Interviewer: The target is a phosphatidylinositol kinase from Bacteroidota, possibly a single domain of it: MRQRAKVMYRDQLAGYLEKYDEGYRFTYENEYLSGNNPRPVSLTLPLSEYAYTSRVLFSFFDGLIPEGWLLNIARQEWHLKGTDRFELLITLCRDTIGAVTVFPVEEADHG

The starting design is a 78-residue minibinder: SEREELEREIEETTEEIREVMRKLYVVYAQIKEAEASEDKSEENERRLRRLKARFRSLFKEYMRLRVRLHRLLERRRQ

Designer: Every structure and every effect on binding here is a computed prediction, not a measurement.

Interviewer: I'm tempted to drop the binder mutation Leu24Gln. Would I miss a better binder?

Designer: No, drop it; predicted binding declines sharply. Leu24, on the binder's first helix, rests against target Leu70, and with glutamine there is no reliable bound pose. A polar amide probably suits this hydrophobic spot poorly. The starting design remains our baseline, the best design so far.

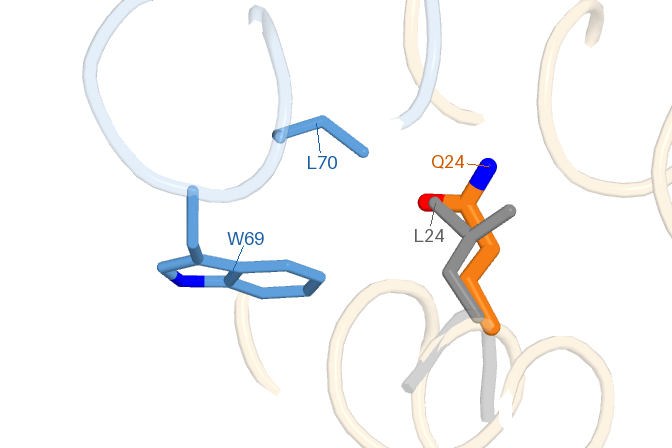
Leu24Gln is laid onto the earlier pose near target Trp69 and Leu70, with the old side chain gray, the new one orange and target residues blue. Dashes in these pictures mark polar contacts in a single prediction; the text follows the consensus of the predictions, so the two can differ.

Interviewer: I need a binder at least as good as the baseline. Does Glu74Lys clear that bar?

Designer: No, it is predicted to fall far short. Glu74, on the binder's second helix, lies against target Ser42 and Leu43, hydrogen bonding to the serine and the leucine's backbone. The variant cannot be placed confidently, perhaps because lysine reverses the charge and cannot accept those bonds.

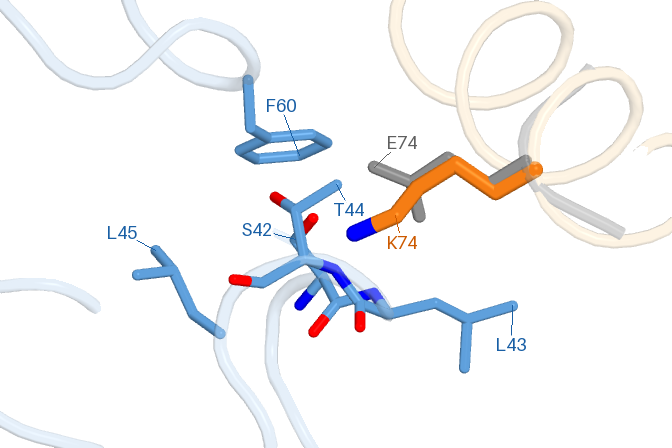
Glu74Lys is laid onto the earlier pose beside target Ser42, Leu43 and Thr44.

Interviewer: What does Arg64Lys do to complex formation?

Designer: It is predicted to leave it about the same. Arg64, on the binder's second helix, touches target Ile97, while lysine finds no lasting partner. Binder Arg56 gains a hydrogen bond to the backbone of target Glu77. The lost contact seems either minor or compensated, and the baseline stays.

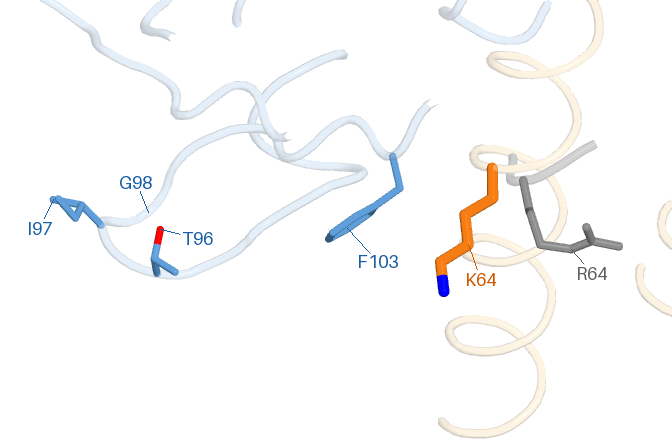
Arg64Lys is shown with target Thr96, Ile97 and Gly98.

Interviewer: Is the Phe59Leu variant a tighter or looser binder than the baseline?

Designer: Far looser, by prediction. From the second helix, binder Phe59 reaches a hydrophobic cluster of target Pro66, Leu70, Ala74, Trp78 and Leu92. With leucine, no convincing complex emerges. Being hydrophobic is apparently not enough here: the site seems to need the ring's size and flat shape.

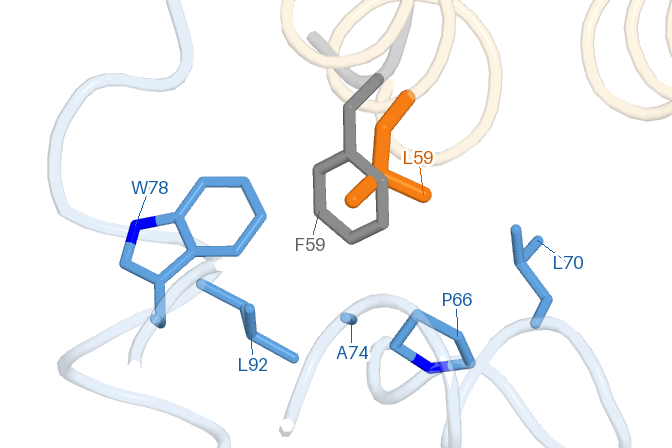
Phe59Leu is shown among target Pro66, Leu70, Ala74, Trp78 and Leu92.

Interviewer: Could Tyr28His weaken the interaction?

Designer: Unlikely; it is predicted to strengthen it greatly. Tyr28, on the binder's first helix, leans on target Ile73 and hydrogen bonds to target Gln76. Histidine keeps the Ile73 contact but loses the bond. A smaller ring may fit more comfortably, though the contacts don't explain so large a gain. His28 joins the baseline.

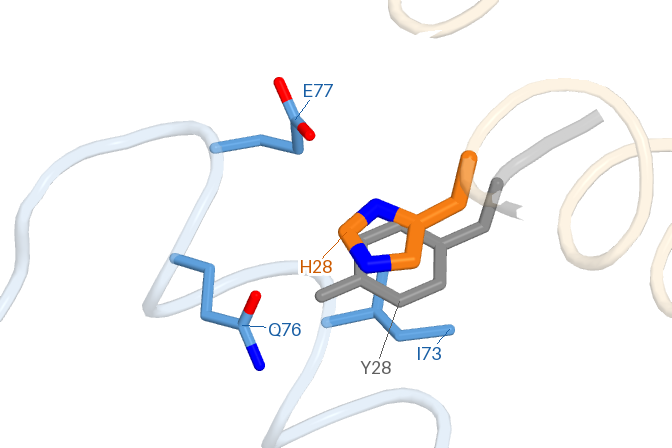
Tyr28His is shown beside target Ile73, Gln76 and Glu77.

Interviewer: Would skipping Val67Arg mean missing an improvement?

Designer: No; predicted binding falls steeply. Val67, on the binder's second helix, nestles against target Leu64 and Val100. Arginine keeps Leu64 but trades Val100 for target Thr96. Binder Lys60 gains a salt bridge to target Asp95, and binder Met63 touches target Pro66. Even so, a long, charged side chain probably costs too much in this nonpolar space.

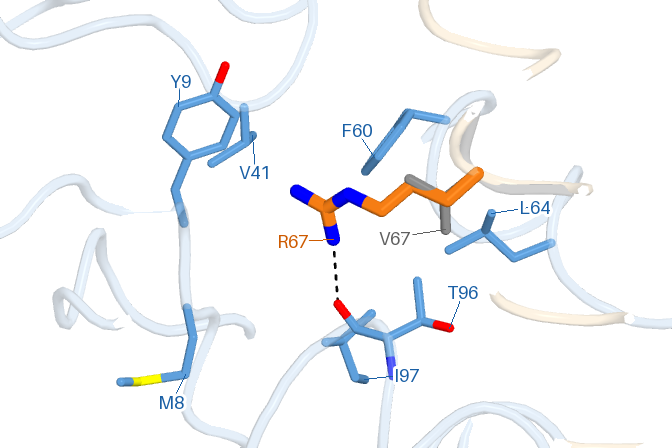
Val67Arg is shown with target Phe60, Leu64, Thr96 and Ile97.

Interviewer: With His28 in place, does Arg64Lys at least equal the baseline?

Designer: Yes, it is expected to match it. Binder Arg64 now touches target Ile97 and Gly98, and lysine retains only Ile97. As in the earlier step, either long, positive side chain seems adequate. With nothing gained, arginine stays.

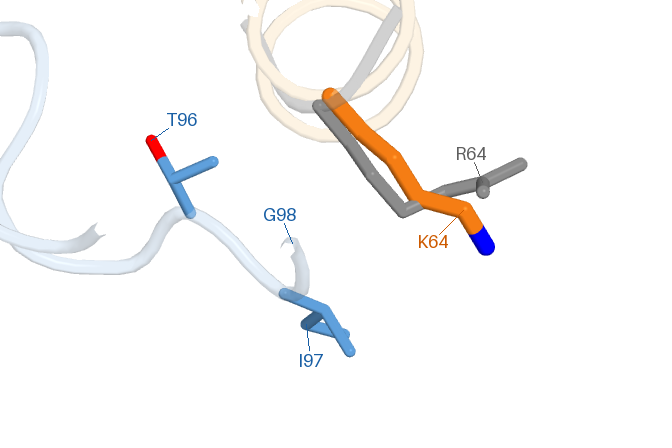
Arg64Lys is shown next to target Thr96, Ile97 and Gly98.

Interviewer: How would Val67Tyr affect complex formation?

Designer: It is predicted to be disfavoured. Tyrosine keeps valine's contacts with target Leu64 and Val100 and adds target Phe60, Ile97, Gly98 and Ala99. Binder Met63 also gains target Pro66 and Ile97. However, binder Arg71 loses its packing and hydrogen bond with target Tyr9, and its bond to the backbone of target Pro40. The bulky ring may displace its neighbour, so touching more of the target need not mean fitting better.

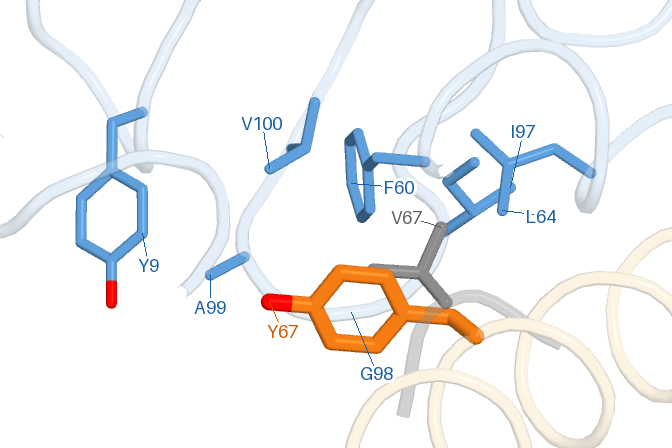
Val67Tyr is shown among target Tyr9, Phe60, Leu64, Ile97 and Val100.

Interviewer: Does Tyr25Arg make binding tighter or looser?

Designer: Neither; modelled affinity is about that of the baseline. At this first-helix position, both side chains lie against target Trp69. Arginine's flat, positive end can pair with an aromatic ring, which may let it stand in for tyrosine. The baseline keeps Tyr25.

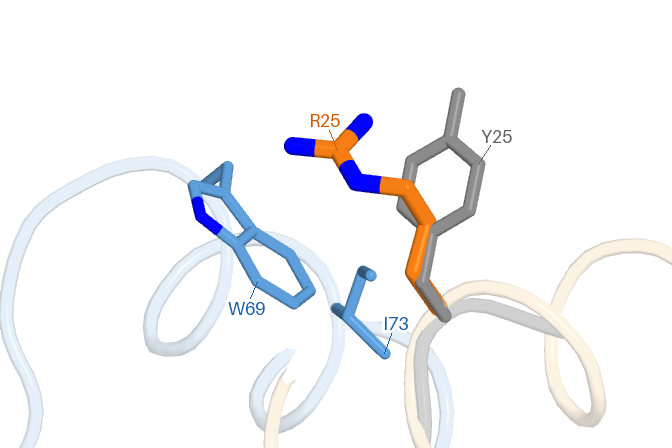
Tyr25Arg is shown beside target Trp69 and Ile73.

Interviewer: Could Glu74Lys weaken binding now that the baseline carries His28?

Designer: Yes, it is again predicted to weaken it severely. Glutamate still hydrogen bonds to target Ser42 and the Leu43 backbone, and lysine again leaves the binder without a dependable pose. The gain at the other end of the interface apparently cannot cover this loss.

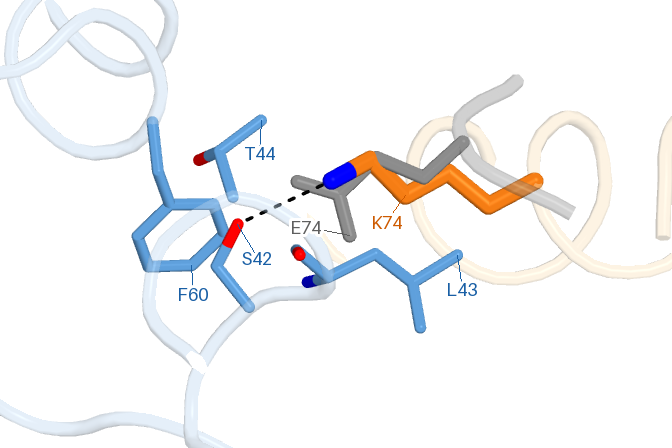
Glu74Lys is shown with target Ser42, Leu43, Thr44 and Phe60.

Interviewer: Would the Phe55Met variant bind better or worse than the baseline?

Designer: Worse, in the prediction. Phe55, on the binder's second helix, meets target Ile73, Glu77 and Trp78, and methionine loses Trp78. Binder Phe59 gains target Ile73 but loses target Pro66 and Leu92, while binder Met63 leaves target Cys93. Binder Arg71 also comes near the like charge of target Arg39. The ring may both engage the tryptophan and keep the helix seated.

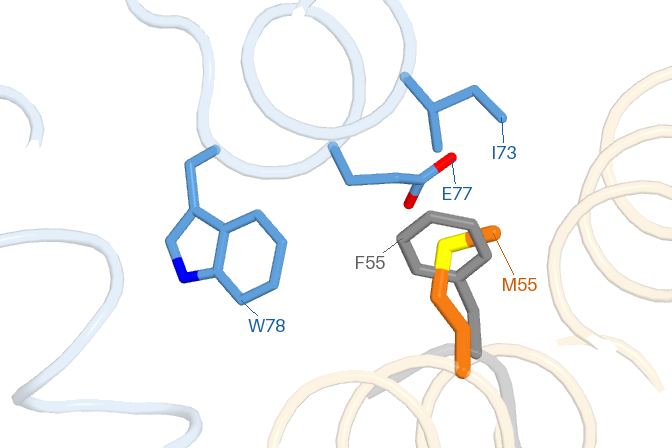
Phe55Met is shown against target Ile73, Glu77 and Trp78.

Interviewer: If I set Arg71Val aside, do I lose a better binder?

Designer: No; computed binding declines. Arg71, on the binder's second helix, rests against target Tyr9 and hydrogen bonds to it and to the backbones of target Pro40 and Val41. Valine only grazes target Ala99, so it is probably too short to span the gap.

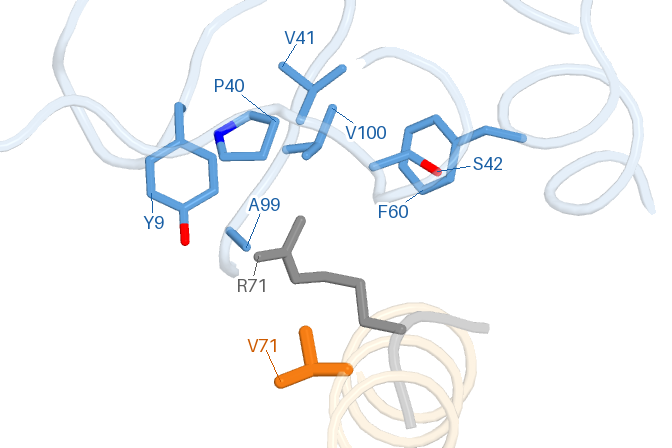
Arg71Val is shown with target Tyr9, Pro40, Val41 and Ala99.

Interviewer: Does Arg71Met measure up to the baseline?

Designer: Yes, its predicted binding is about equal. Methionine also gives up arginine's hydrogen bonds, but it reaches target Phe60, Ala99 and Val100, and binder Met63 gains target Pro66. Taken with the valine step, this suggests that reach matters more than charge, with nonpolar packing able to replace polar bonds. Arg71 stays.

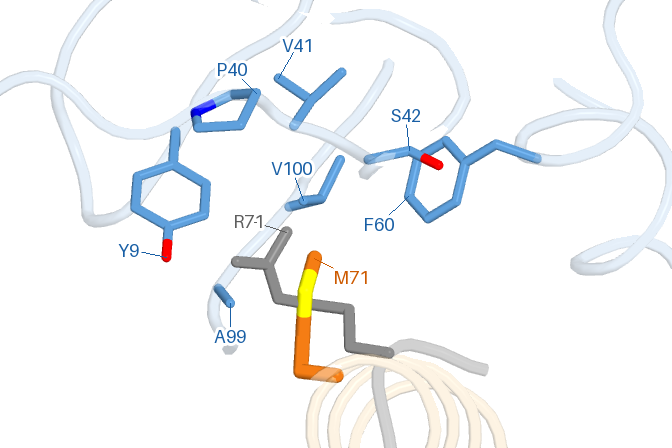
Arg71Met is shown with target Tyr9, Phe60, Ala99 and Val100.

Interviewer: What do you predict for complex formation with Met63Val?

Designer: It is predicted to be favoured. Met63, on the binder's second helix, touches target Leu64, Cys93 and Thr96. Valine keeps only Cys93, while binder His70 gains a hydrogen bond to the backbone of target Gly63. A compact, less flexible side chain may let the helix settle better, though the contacts alone don't establish that. Val63 joins His28 in the baseline.

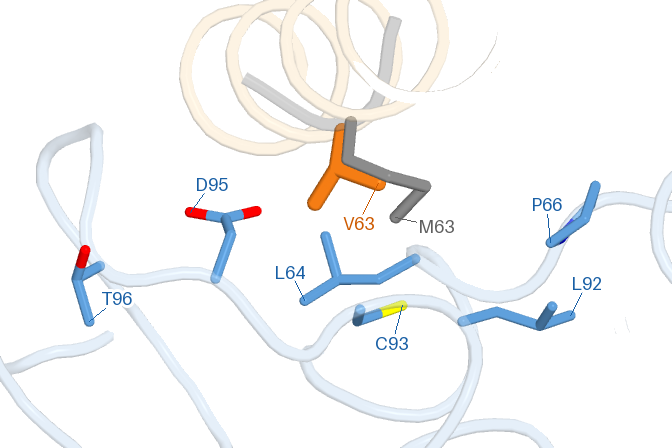
Met63Val is shown among target Leu64, Pro66, Cys93 and Thr96.

Interviewer: Against that baseline, is His70Val tighter or looser?

Designer: Tighter, as modelled. His70, on the binder's second helix, sits against target Phe60 and Gly63. Valine keeps both contacts without the newly gained hydrogen bond. Binder Lys60 now touches target Thr96, and binder Arg71 touches target Phe60. A small nonpolar group may suit this surface better than a polar ring that must shed water. Val70 is carried forward too.

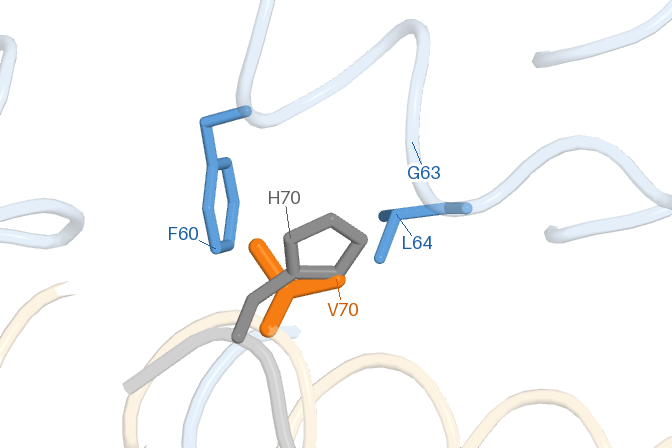
His70Val is shown beside target Phe60, Gly63 and Leu64.

Interviewer: Might Met21Gly weaken the interaction?

Designer: Yes, it is expected to. Met21, on the binder's first helix, covers target Trp69 and Leu70, whereas glycine hardly reaches Trp69. The loss of hydrophobic packing is a likely cause, and glycine's flexibility may also loosen the helix. Methionine stays.

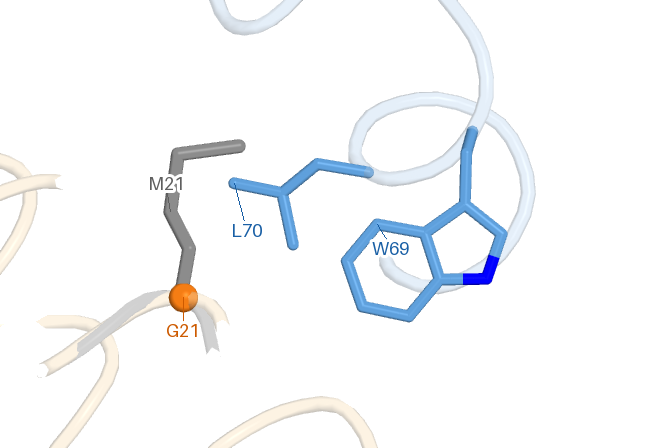
Met21Gly is shown near target Trp69 and Leu70.

Interviewer: Would Glu74Tyr bind better or worse than the baseline?

Designer: Worse, according to the prediction. Tyrosine gives up glutamate's hold on target Ser42 and Leu43, instead touching target Thr44 and hydrogen bonding to target Ser59. Binder Val67 trades target Val100 for target Phe60, binder Lys60 leaves target Thr96, and binder Arg71 loses its bond to the backbone of target Pro40. The new contacts apparently cannot replace glutamate's hydrogen bonds, so the baseline stands.

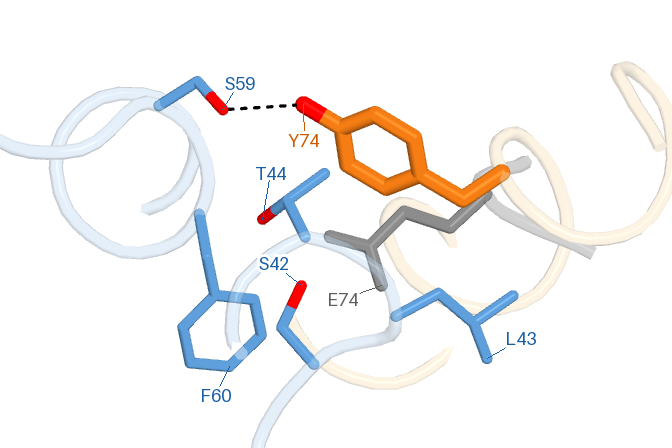
Glu74Tyr is shown with target Ser42, Leu43, Thr44 and Ser59.

Interviewer: Which design comes out best overall?

Designer: The one carrying Tyr28His, Met63Val and His70Val, which is predicted to bind far better than the start and has a confidently modelled interface: SEREELEREIEETTEEIREVMRKLYVVHAQIKEAEASEDKSEENERRLRRLKARFRSLFKEYVRLRVRLVRLLERRRQ

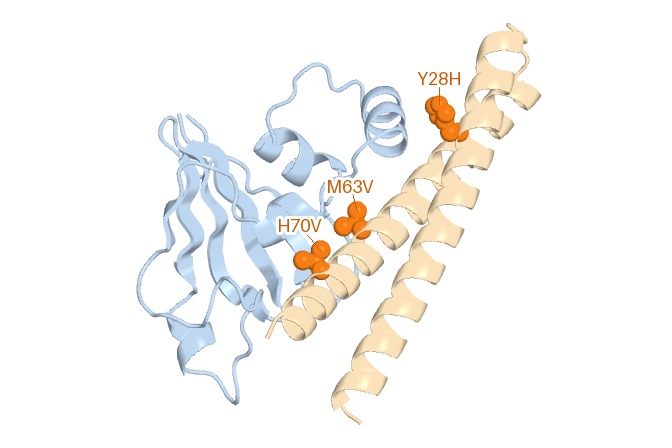
The whole final complex is shown with the target pale blue, the binder pale orange and the side chains that differ from the start as orange spheres.

Interviewer: So what does this target want from a binder?

Designer: The predictions favour hydrophobic cover for the target's Trp69, Leu70, Ile73 and Trp78. The binder supplies it with aromatic rings at 55 and 59, supported by Met21 and Leu24. Binder position 25 accepts tyrosine or arginine. Position 28 strongly prefers histidine to tyrosine, and in the final complex that histidine hydrogen bonds to target Glu77.

Along the binder's second helix, they favour compact valines at 63, 67 and 70, facing target Cys93, Leu64 and Phe60 respectively. Binder position 64 takes arginine or lysine, and 71 wants a long side chain such as arginine or methionine. Glutamate is preferred at 74, where it bonds to target Ser42 and the Leu43 backbone.

On the binder, the predictions argue against glutamine at 24, glycine at 21, removing the rings at 55 or 59, bulky or charged residues at 67, a short side chain at 71, and lysine or tyrosine at 74. They seem to reward fit over sheer contact, since each mutation carried forward makes a side chain smaller.